Mutational analysis of an antibody Fv against an archaeal S49 family peptidase

Target, an S49 family peptidase from Archaea (possibly a single domain of it): MTPRERELMTGMGNCYASCHEDFEHTVEMVGDARGLSIDQVKSMLEDIRGKYGKDLDYQKLRGRLPKDFPL

Starting Fv: VH: QVQLVQSGAEVKKPGSSVKVSCKASGYTFTDHEIHWVRQAPGQGLEWMGIIFPEDGLAYYNQRFKGRVTITADESTSTAYMELSSLRSEDTAVYYCARRDKEEDYIGYWGQGTLVTVSS VL: DIVMTQTPLSLSVTPGQPASISCRSSQSLLHSNGNTYLHWYLQKPGQSPQLLIYKASNRLSGVPDRFSGSGSGTDFTLKISRVEAEDVGVYYCMQDLRYPWTFGQGTKLEIK

Folding the sequences together gives this model.
């Protein structure tokens, strides 16, 4: 993952609990901090999964998030 | 034991900046976010923003229009809140606070830092 | 922003009598996970805020059982069954369902 992609995934892992595990609120918070819209964050998350979905680094970062998150 | 210890009181002139520190102990600093809340004399509480020390991500209350900057230093387990272009209405006690992850409420508060803005 | 409105803003109570403080939110504070993200704080003179009740009705450990919270959706109440001298201070409701987190204006409790 690029540094920006890793930062985005790390942000999801940091923010989800303070957003009460609500996916939409977590995406909004992460996006606001980076100047990204909700749709831009969702698009980036889909791209990251598509590129790196089987990588151990991705799996570690994804594992911090609730299983039912639509990622 | 979780503790949040803040820097001492400050007296500032209008138009200047103030930087308040919040030193955390008793837990892994990068595992928990830090909130900043202020209270003007005789007034209610106002949430200013939050920082996640692991990645340095901060989120701010829009009321401050970019006058607030929140940062964290992992090496000293210290969060900072800087408020610029100070006005007399920024006179307040500034608190740092941490959430209890297990029960999901604000469970730990610093002792507060009085910032007085006067000419 | 979710607006939090407290009533009354000031309350003067004879020791031993009950007190009731109301908090209303501009949006429902009920989360789909079943929790209601409304909390009550007491700020005693010269002190930092201290949590009394979290998630509408859960009394924090060490808080006397004369304090109780109730309500749902947008309407919430903090009750003190028998006010004591140590209960003086300002009471705040607070929501952390959505950012920015917002507080009620506060209710000052005094002994008369």
């Amino acid at each position: 993952m690029t540094p920006r992609e890793r930062e985005l995934m790390t942000g999801m892992g940091n923010c989800y609990a303070s957003c009460h595990e609500d996916f939409e609120h977590t995406v909004e918070m992460v996006g606001d901090a980076r100047g990204l819209s909700i749709d831009q964050v969702k698009s980036m998350l889909e791209d990251i999964r598509g590129k790196y979905g089987k990588d151990l680094d991705y799996q570690k970062l994804r594992g911090r998030l609730p299983k039912d998150f639509p990622l | 034991q979780v503790q949040l210890v803040q820097s001492g009181a400050e007296v500032k002139k209008p138009g200047s900046s103030v930087k308040v520190s919040c030193k955390a102990s008793g837990y892994t600093f990068t595992d928990h976010e830090i909130h900043w809340v202020r209270q003007a004399p005789g007034q209610g509480l106002e949430w200013m923003g939050i920082i996640f020390p692991e990645d340095g991500l901060a989120y701010y209350n829009q009321r401050f229009k970019g006058r607030v900057t929140i940062t964290a230093d992992e090496s000293t387990s210290t969060a900072y809140m800087e408020l610029s272009s100070l006005r007399s209405e920024d006179t307040a006690v500034y608190y740092c606070a941490r959430r209890d992850k297990e029960e999901d409420y604000i469970g730990y508060w610093g002792q507060g830092t009085l910032v007085t803005v006067s000419s | 922003d979710i607006v939090m409105t407290q009533t009354p803003l000031s309350l003067s109570v004879t020791p031993g009598q009950p007190a009731s403080i109301s908090c209303r939110s501009s949006q429902s504070l009920l989360h789909s996970n079943g929790n209601t993200y409304l909390h009550w704080y007491l700020q005693k003179p010269g002190q930092s805020p201290q949590l009394l009740i979290y998630k509408a009705s859960n009394r924090l450990s060490g808080v006397p059982d004369r304090f109780s919270g109730s309500g749902s959706g947008t309407d919430f109440t903090l009750k003190i069954s028998r006010v004591e001298a140590e209960d003086v201070g300002v009471y705040y409701c607070m929501q952390d369902l959505r950012y920015p987190w917002t507080f009620g204006q506060g209710t000052k409790l005094e002994i008369k």

Binder residues carry the prefix HC (heavy chain) or LC (light chain) and are numbered sequentially along each chain, not by an antibody scheme. Residues without a prefix belong to the target. All structures and binding effects described here were predicted by computation, and none was measured.

The site was largely helical, with H20 in a loop. In the starting model, CDR-H2 lay against T10, N14, C15 and M29 and formed a salt bridge from HC E54 to R64. CDR-H3 touched A17 and converged with CDR-L1 and CDR-L3 on H20. CDR-L3 also reached S18, H25, E28 and M29. Each round mutated the working design, meaning the best design up to that point, and was judged against it.

Round 1. HC I50->M + HC A58->F + LC R98->P was predicted to be a strongly affinity-reducing change. In the starting design, HC I50 rested against M29, HC A58 had no consistent contact, and LC R98 in CDR-L3 lay against H25, hydrogen-bonded to it and formed a salt bridge with E28. The variant could not be placed reliably on the target, so its contacts were unknown. Proline lacks the charge and hydrogen-bond donors of arginine and constrains the backbone, which made it a plausible cause, but its effect could not be separated from those of the two CDR-H2 mutations. The starting design was kept.

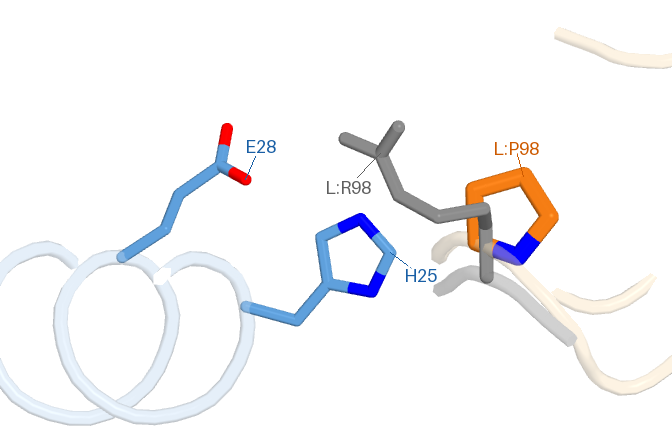
LC R98->P beside H25 and E28, with the variant superimposed on the earlier design's pose, the old side chain in gray, the new one in orange and target residues in blue. These views use one predicted model apiece and draw its polar contacts as dashes; the description keeps to bonds found in a majority of the models.

Round 2. HC D55->N was expected to come out ahead of the working design if tested. Aspartate and asparagine at this CDR-H2 position both touched T10 and hydrogen-bonded to N14. The differences lay nearby: HC L57 gained contact with T10 and HC Y59 gained a hydrogen bond to N14, while HC I50 lost contact with M29. Asparagine is close to aspartate in size, but is neutral and can donate as well as accept hydrogen bonds, which may have let the loop settle more favorably around the amide of N14. The mutation was carried forward.

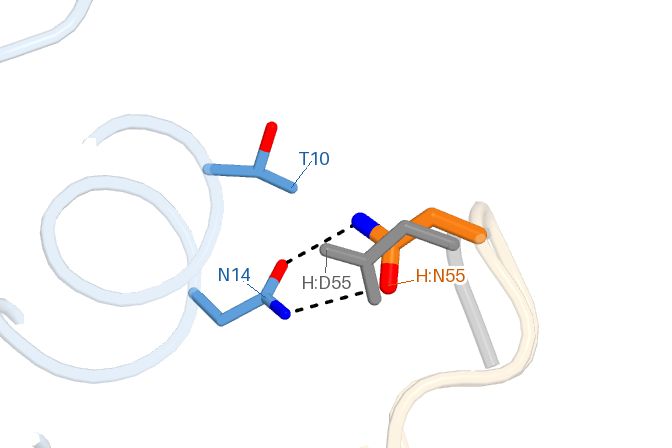
HC D55->N with T10 and N14, the previous binder superimposed on the new pose.

Round 3. Against the target, the HC E54->Q + HC N55->Y + LC Y99->F variant was predicted to perform far worse than the working design. Each mutation removed a polar interaction. Neutral HC Q54 lost the salt bridge to R64. HC Y55 still touched T10 but no longer hydrogen-bonded to N14, and the bond from HC Y59 to N14 also disappeared. LC F99 stayed against S18 and M29 but, lacking the hydroxyl, lost the hydrogen bond to S18, along with the C19 contact. A new hydrogen bond from HC E33 to S18 and contact between HC F52 and M29 evidently did not compensate. No one mutation could be blamed, and none was retained.

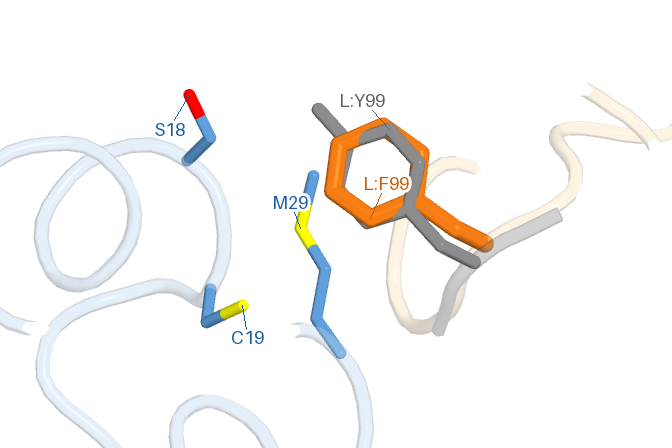
LC Y99->F with S18, C19 and M29.

Round 4. HC N55->F was computed to reduce affinity sharply. Phenylalanine preserved the contact with T10, but its ring could not replace the hydrogen bond to N14. HC Y59 again lost its own bond to N14, and HC L57 came away from E7 and T10, although HC E33 bonded to S18 and HC F52 reached S18 and M29. This isolated mutation suggested that a bulky nonpolar group at HC 55 disturbed the neighboring part of CDR-H2 as well as its own site. HC N55 was kept.

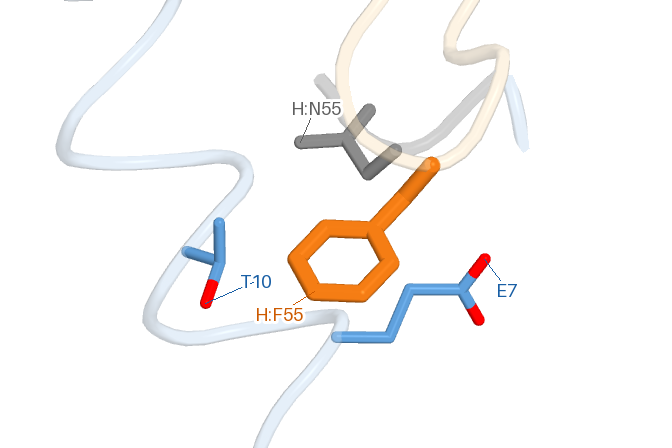
HC N55->F with E7 and T10, the previous binder superimposed on the new pose.

Round 5. HC Y59->W was expected to fall far behind the working design in a test. The CDR-H2 tyrosine had hydrogen-bonded to N14 while lying against C15, M29 and A33. Tryptophan kept C15 and A33 and reached G11 and V30, but gave up N14 and M29. LC H31 also lost its hydrogen bond to the H20 backbone. The larger ring apparently found room on this mostly nonpolar patch, but could not reproduce tyrosine's pairing of an aromatic surface with a well-placed hydroxyl. The mutation was dropped.

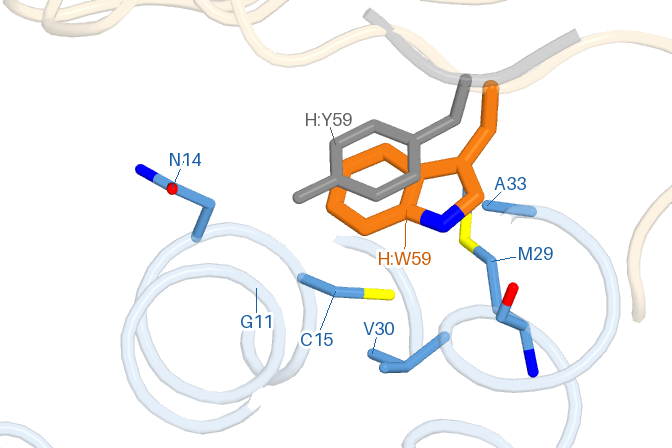
HC Y59->W among G11, N14, C15, M29, V30 and A33.

Round 6. The LC D96->T + LC R98->S + LC Y99->S variant performed worse than the working design in the prediction. LC T96 retained the hydrogen bond to H20, which came from the binder's backbone. LC S98 still touched H25 but lost the hydrogen bond to it and the salt bridge with E28. LC S99 kept M29 and lost S18 and C19, and HC F52 separated from C15. Serine was probably too short to substitute for either long CDR-L3 side chain, and it offered no charge to pair with E28, although the individual effects were not resolved. The working design was unchanged.

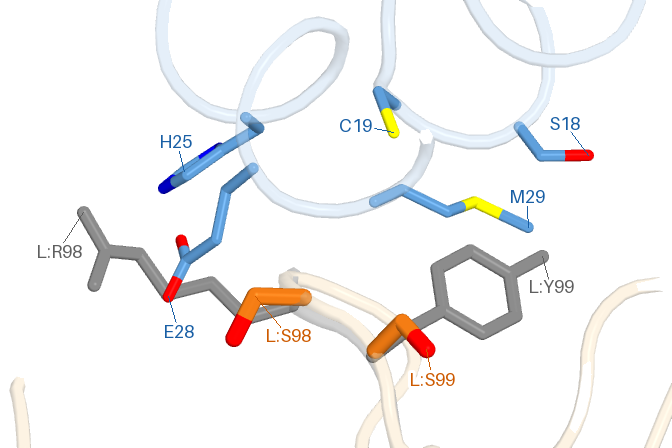
LC Y99->S and LC R98->S with S18, C19, H25, E28 and M29.

Round 7. HC K101->H + LC D96->N + LC P100->L was predicted to be an affinity-enhancing change. LC N96 kept the backbone hydrogen bond to H20, and neither HC 101 in CDR-H3 nor LC 100 in CDR-L3 made a persistent contact before or after mutation. LC Y99, however, now lay against D32 and hydrogen-bonded to it, while HC F52 lost C15 and LC H31 lost its interactions with H20. Replacing the adjacent proline may have freed CDR-L3 to reposition LC Y99, but that mutation was not examined alone. All three were carried forward.

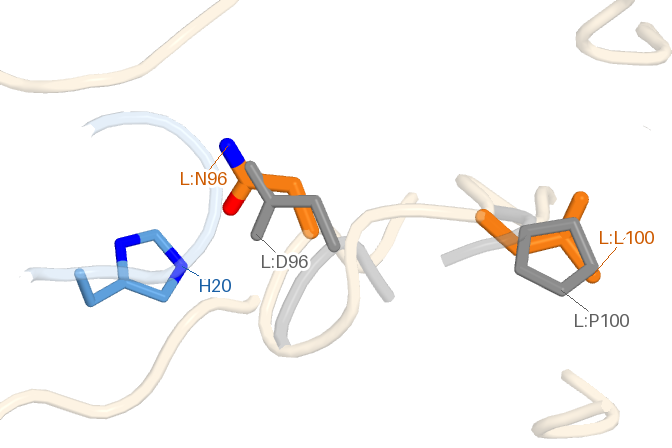
LC D96->N and LC P100->L with H20.

Round 8. HC F52->N + LC N96->H + LC Y99->R was expected to trail the working design by a wide margin. Beforehand, HC F52 had rested on N14, the LC N96 backbone had bonded to H20, and LC Y99 had engaged M29 and D32. No dependable model of the variant complex emerged, so the new contacts could not be assessed. Arginine might in principle pair with D32, but exchanging two aromatic rings for polar side chains may have removed surface needed to seat the Fv. The set was discarded.

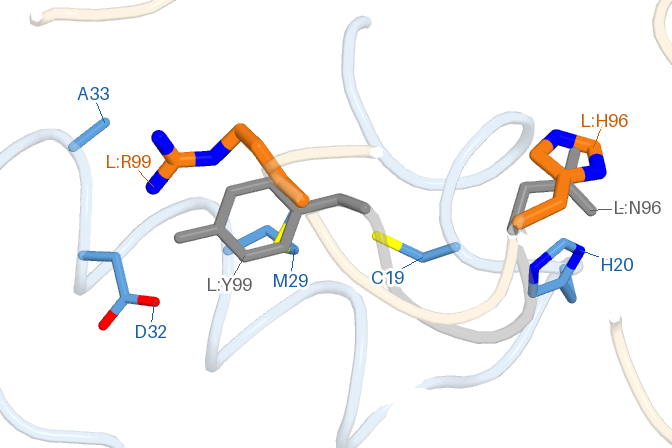
LC Y99->R and LC N96->H with C19, H20, M29, D32 and A33.

Round 9. Against the target, the LC Y37->T variant was modelled as performing far worse than the working design. LC Y37 in CDR-L1 had lain against H20, and with threonine in its place the binding orientation became uncertain. A short, branched side chain is unlikely to span the same distance as a tyrosine ring. The ring therefore appeared important for supporting H20, for shaping the surrounding binder loops, or for both. LC Y37 was retained.

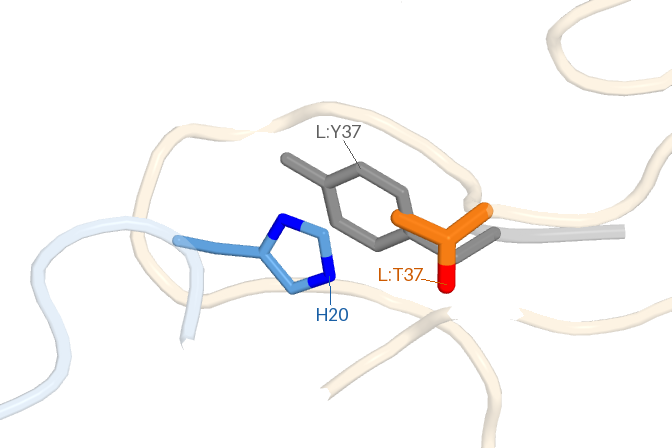
LC Y37->T beside H20, with the variant superimposed on the earlier design's pose.

Round 10. HC D104->E was predicted to be an affinity-neutral change. The CDR-H3 aspartate had both hydrogen-bonded to H20 and rested against it, whereas glutamate, longer by one methylene, kept only the hydrogen bond. H20 also gained contact with LC H31 and hydrogen bonds from LC Y37 and the backbone of LC L97. These additions brought no clear advantage, and the position seemed to tolerate either acidic residue. The variant did not replace the working design.

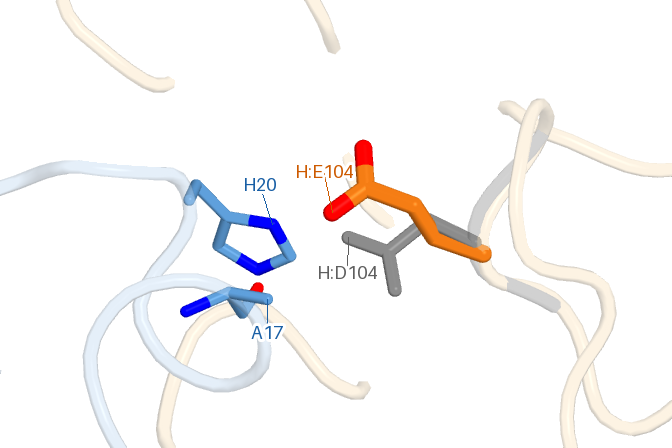
HC D104->E with A17 and H20.

Round 11. HC F52->I + HC N55->K + HC D104->E was expected to come out far behind the working design. HC I52 touched N14 as the phenylalanine had, and HC E104 preserved the interactions with H20. HC K55 lay against N14 but lost the hydrogen bond to it and the contact with T10. The bond from HC Y59 to N14 and the salt bridge from HC E54 to R64 were also lost, while HC E33 bonded to S18 and HC R99 to the A17 backbone. Because HC D104->E alone had been neutral, the CDR-H2 pair was the likelier cause, with the long, charged lysine perhaps unable to reproduce the geometry of asparagine. The variant was set aside.

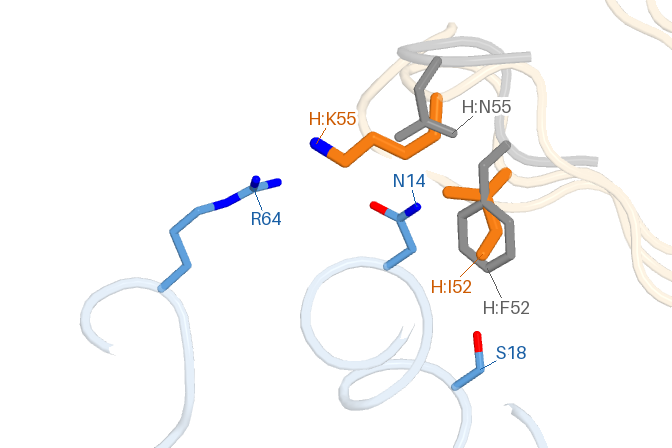
HC N55->K and HC F52->I with N14, S18 and R64, the previous binder superimposed on the new pose.

Round 12. The LC N96->D variant was predicted to perform on par with the working design. This return to the starting residue preserved the backbone hydrogen bond to H20, consistent with an interaction that depends little on side-chain charge. LC H31 gave up a hydrogen bond to D22 and regained its contact with H20 and its bond to that residue's backbone. The result suggested that the gain in round 7 owed more to HC K101->H, LC P100->L or both than to LC 96. LC N96 stayed in the working design.

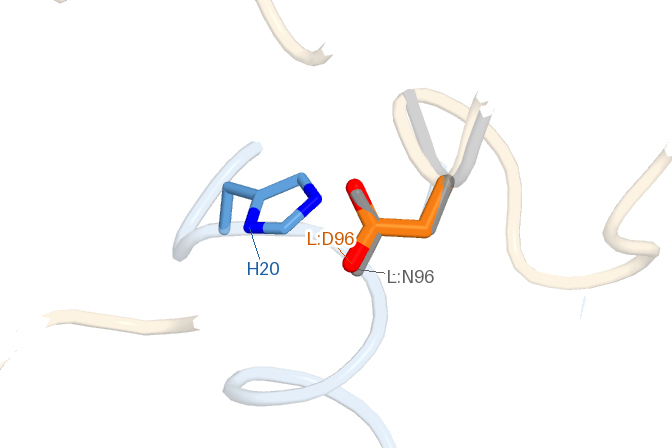
LC N96->D beside H20.

Round 13. In the modelled complex, HC N55->H was an affinity-reducing change. Histidine touched T10 but made no hydrogen bond to N14. HC Y59 lost its bond to N14 and HC E54 its salt bridge with R64, while HC E33 bonded to S18 and HC F52 reached C15. Since histidine can also donate and accept hydrogen bonds, polarity alone seemed insufficient here, and the compact shape of asparagine probably mattered too. The mutation was not adopted.

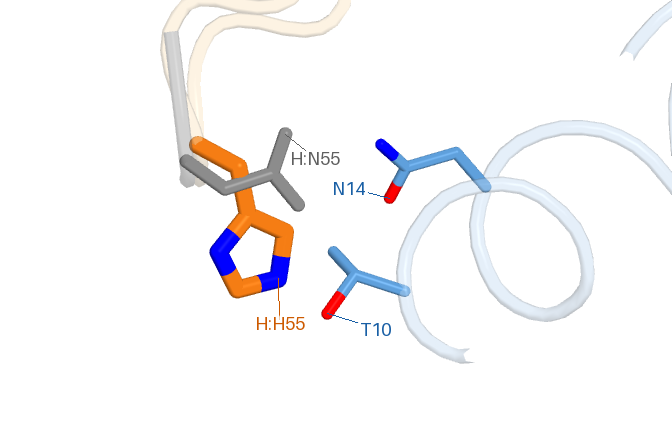
HC N55->H with T10 and N14.

Round 14. HC D104->E + HC G107->L + LC L97->N was expected to finish ahead of the working design if tested. HC E104 only grazed H20, where aspartate had made a hydrogen bond and closer contact. HC 107 in CDR-H3 had no lasting contact as either glycine or leucine. LC L97 had brushed H20 and H25, and LC N97 brushed only H20. LC H31 gained contact with H20 and lost its bond to D22. These contacts did not explain the improvement. Given the neutral result for HC D104->E alone, one or both of the other mutations presumably contributed, perhaps through loop conformation. All three were carried forward.

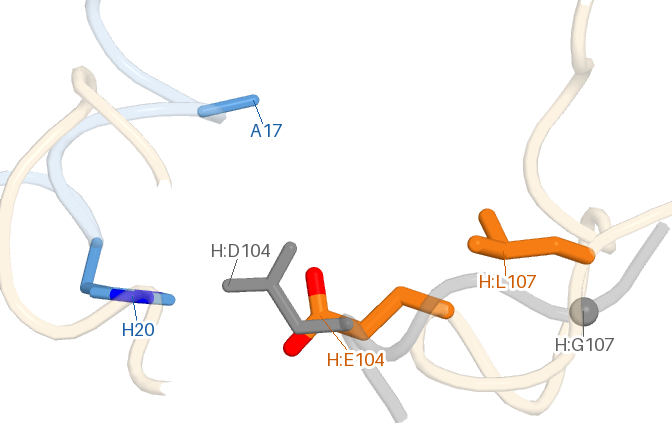
HC D104->E and HC G107->L with A17 and H20.

Round 15. Against the target, the LC Y99->H variant was computed to perform far worse than the working design. Histidine remained against M29 but lost the tyrosine's hydrogen bond to D32, probably because the smaller ring could not reach as far as the phenolic hydroxyl. HC L57 also lost contact with T10, and HC Y59 no longer rested against N14, suggesting that the effect extended to the seating of CDR-H2. LC Y99 was kept.

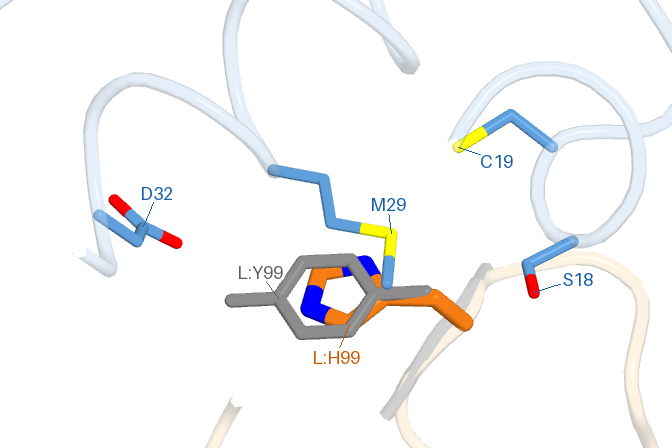
LC Y99->H with S18, C19, M29 and D32.

The best design overall was that of round 14, which was predicted to bind far better than the starting Fv. It carried HC D55->N + HC K101->H + HC D104->E + HC G107->L + LC D96->N + LC L97->N + LC P100->L, and its interface was modelled with confidence.

Final Fv: VH: QVQLVQSGAEVKKPGSSVKVSCKASGYTFTDHEIHWVRQAPGQGLEWMGIIFPENGLAYYNQRFKGRVTITADESTSTAYMELSSLRSEDTAVYYCARRDHEEEYILYWGQGTLVTVSS VL: DIVMTQTPLSLSVTPGQPASISCRSSQSLLHSNGNTYLHWYLQKPGQSPQLLIYKASNRLSGVPDRFSGSGSGTDFTLKISRVEAEDVGVYYCMQNNRYLWTFGQGTKLEIK

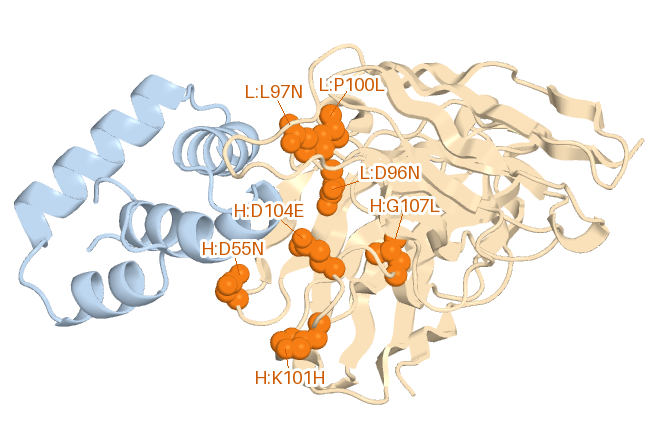
The whole final complex, with the target in pale blue, the binder in pale orange and the side chains that differ from the start as orange spheres.

On the heavy chain, the predictions favored a CDR-H2 arranged around N14. HC 55 did best as a small neutral amide that touched T10 and hydrogen-bonded to N14. HC 59 did better as tyrosine than as tryptophan, bonding to N14 while covering C15, M29 and A33. In the final model these were supported by HC F52 against N14, HC L57 against E7 and T10, and a hydrogen bond from framework residue HC K65 to the D32 backbone.

On the light chain, the predictions favored tyrosine at LC 37 against H20, and tyrosine at LC 99 to span M29 and D32. H20 was also held by LC H31 and by the backbone of LC 96, where asparagine and aspartate served about equally. A long, positive side chain at LC 98 appeared suited to H25 and E28, although this arginine was only ever replaced alongside other mutations.

The predictions argued against aromatic or long charged residues at HC 55, a larger ring at HC 59, and shorter side chains at LC 37, LC 99 and probably LC 98. They favored preserving these contacts while varying CDR-H3 and CDR-L3 positions that had little direct contact with the target.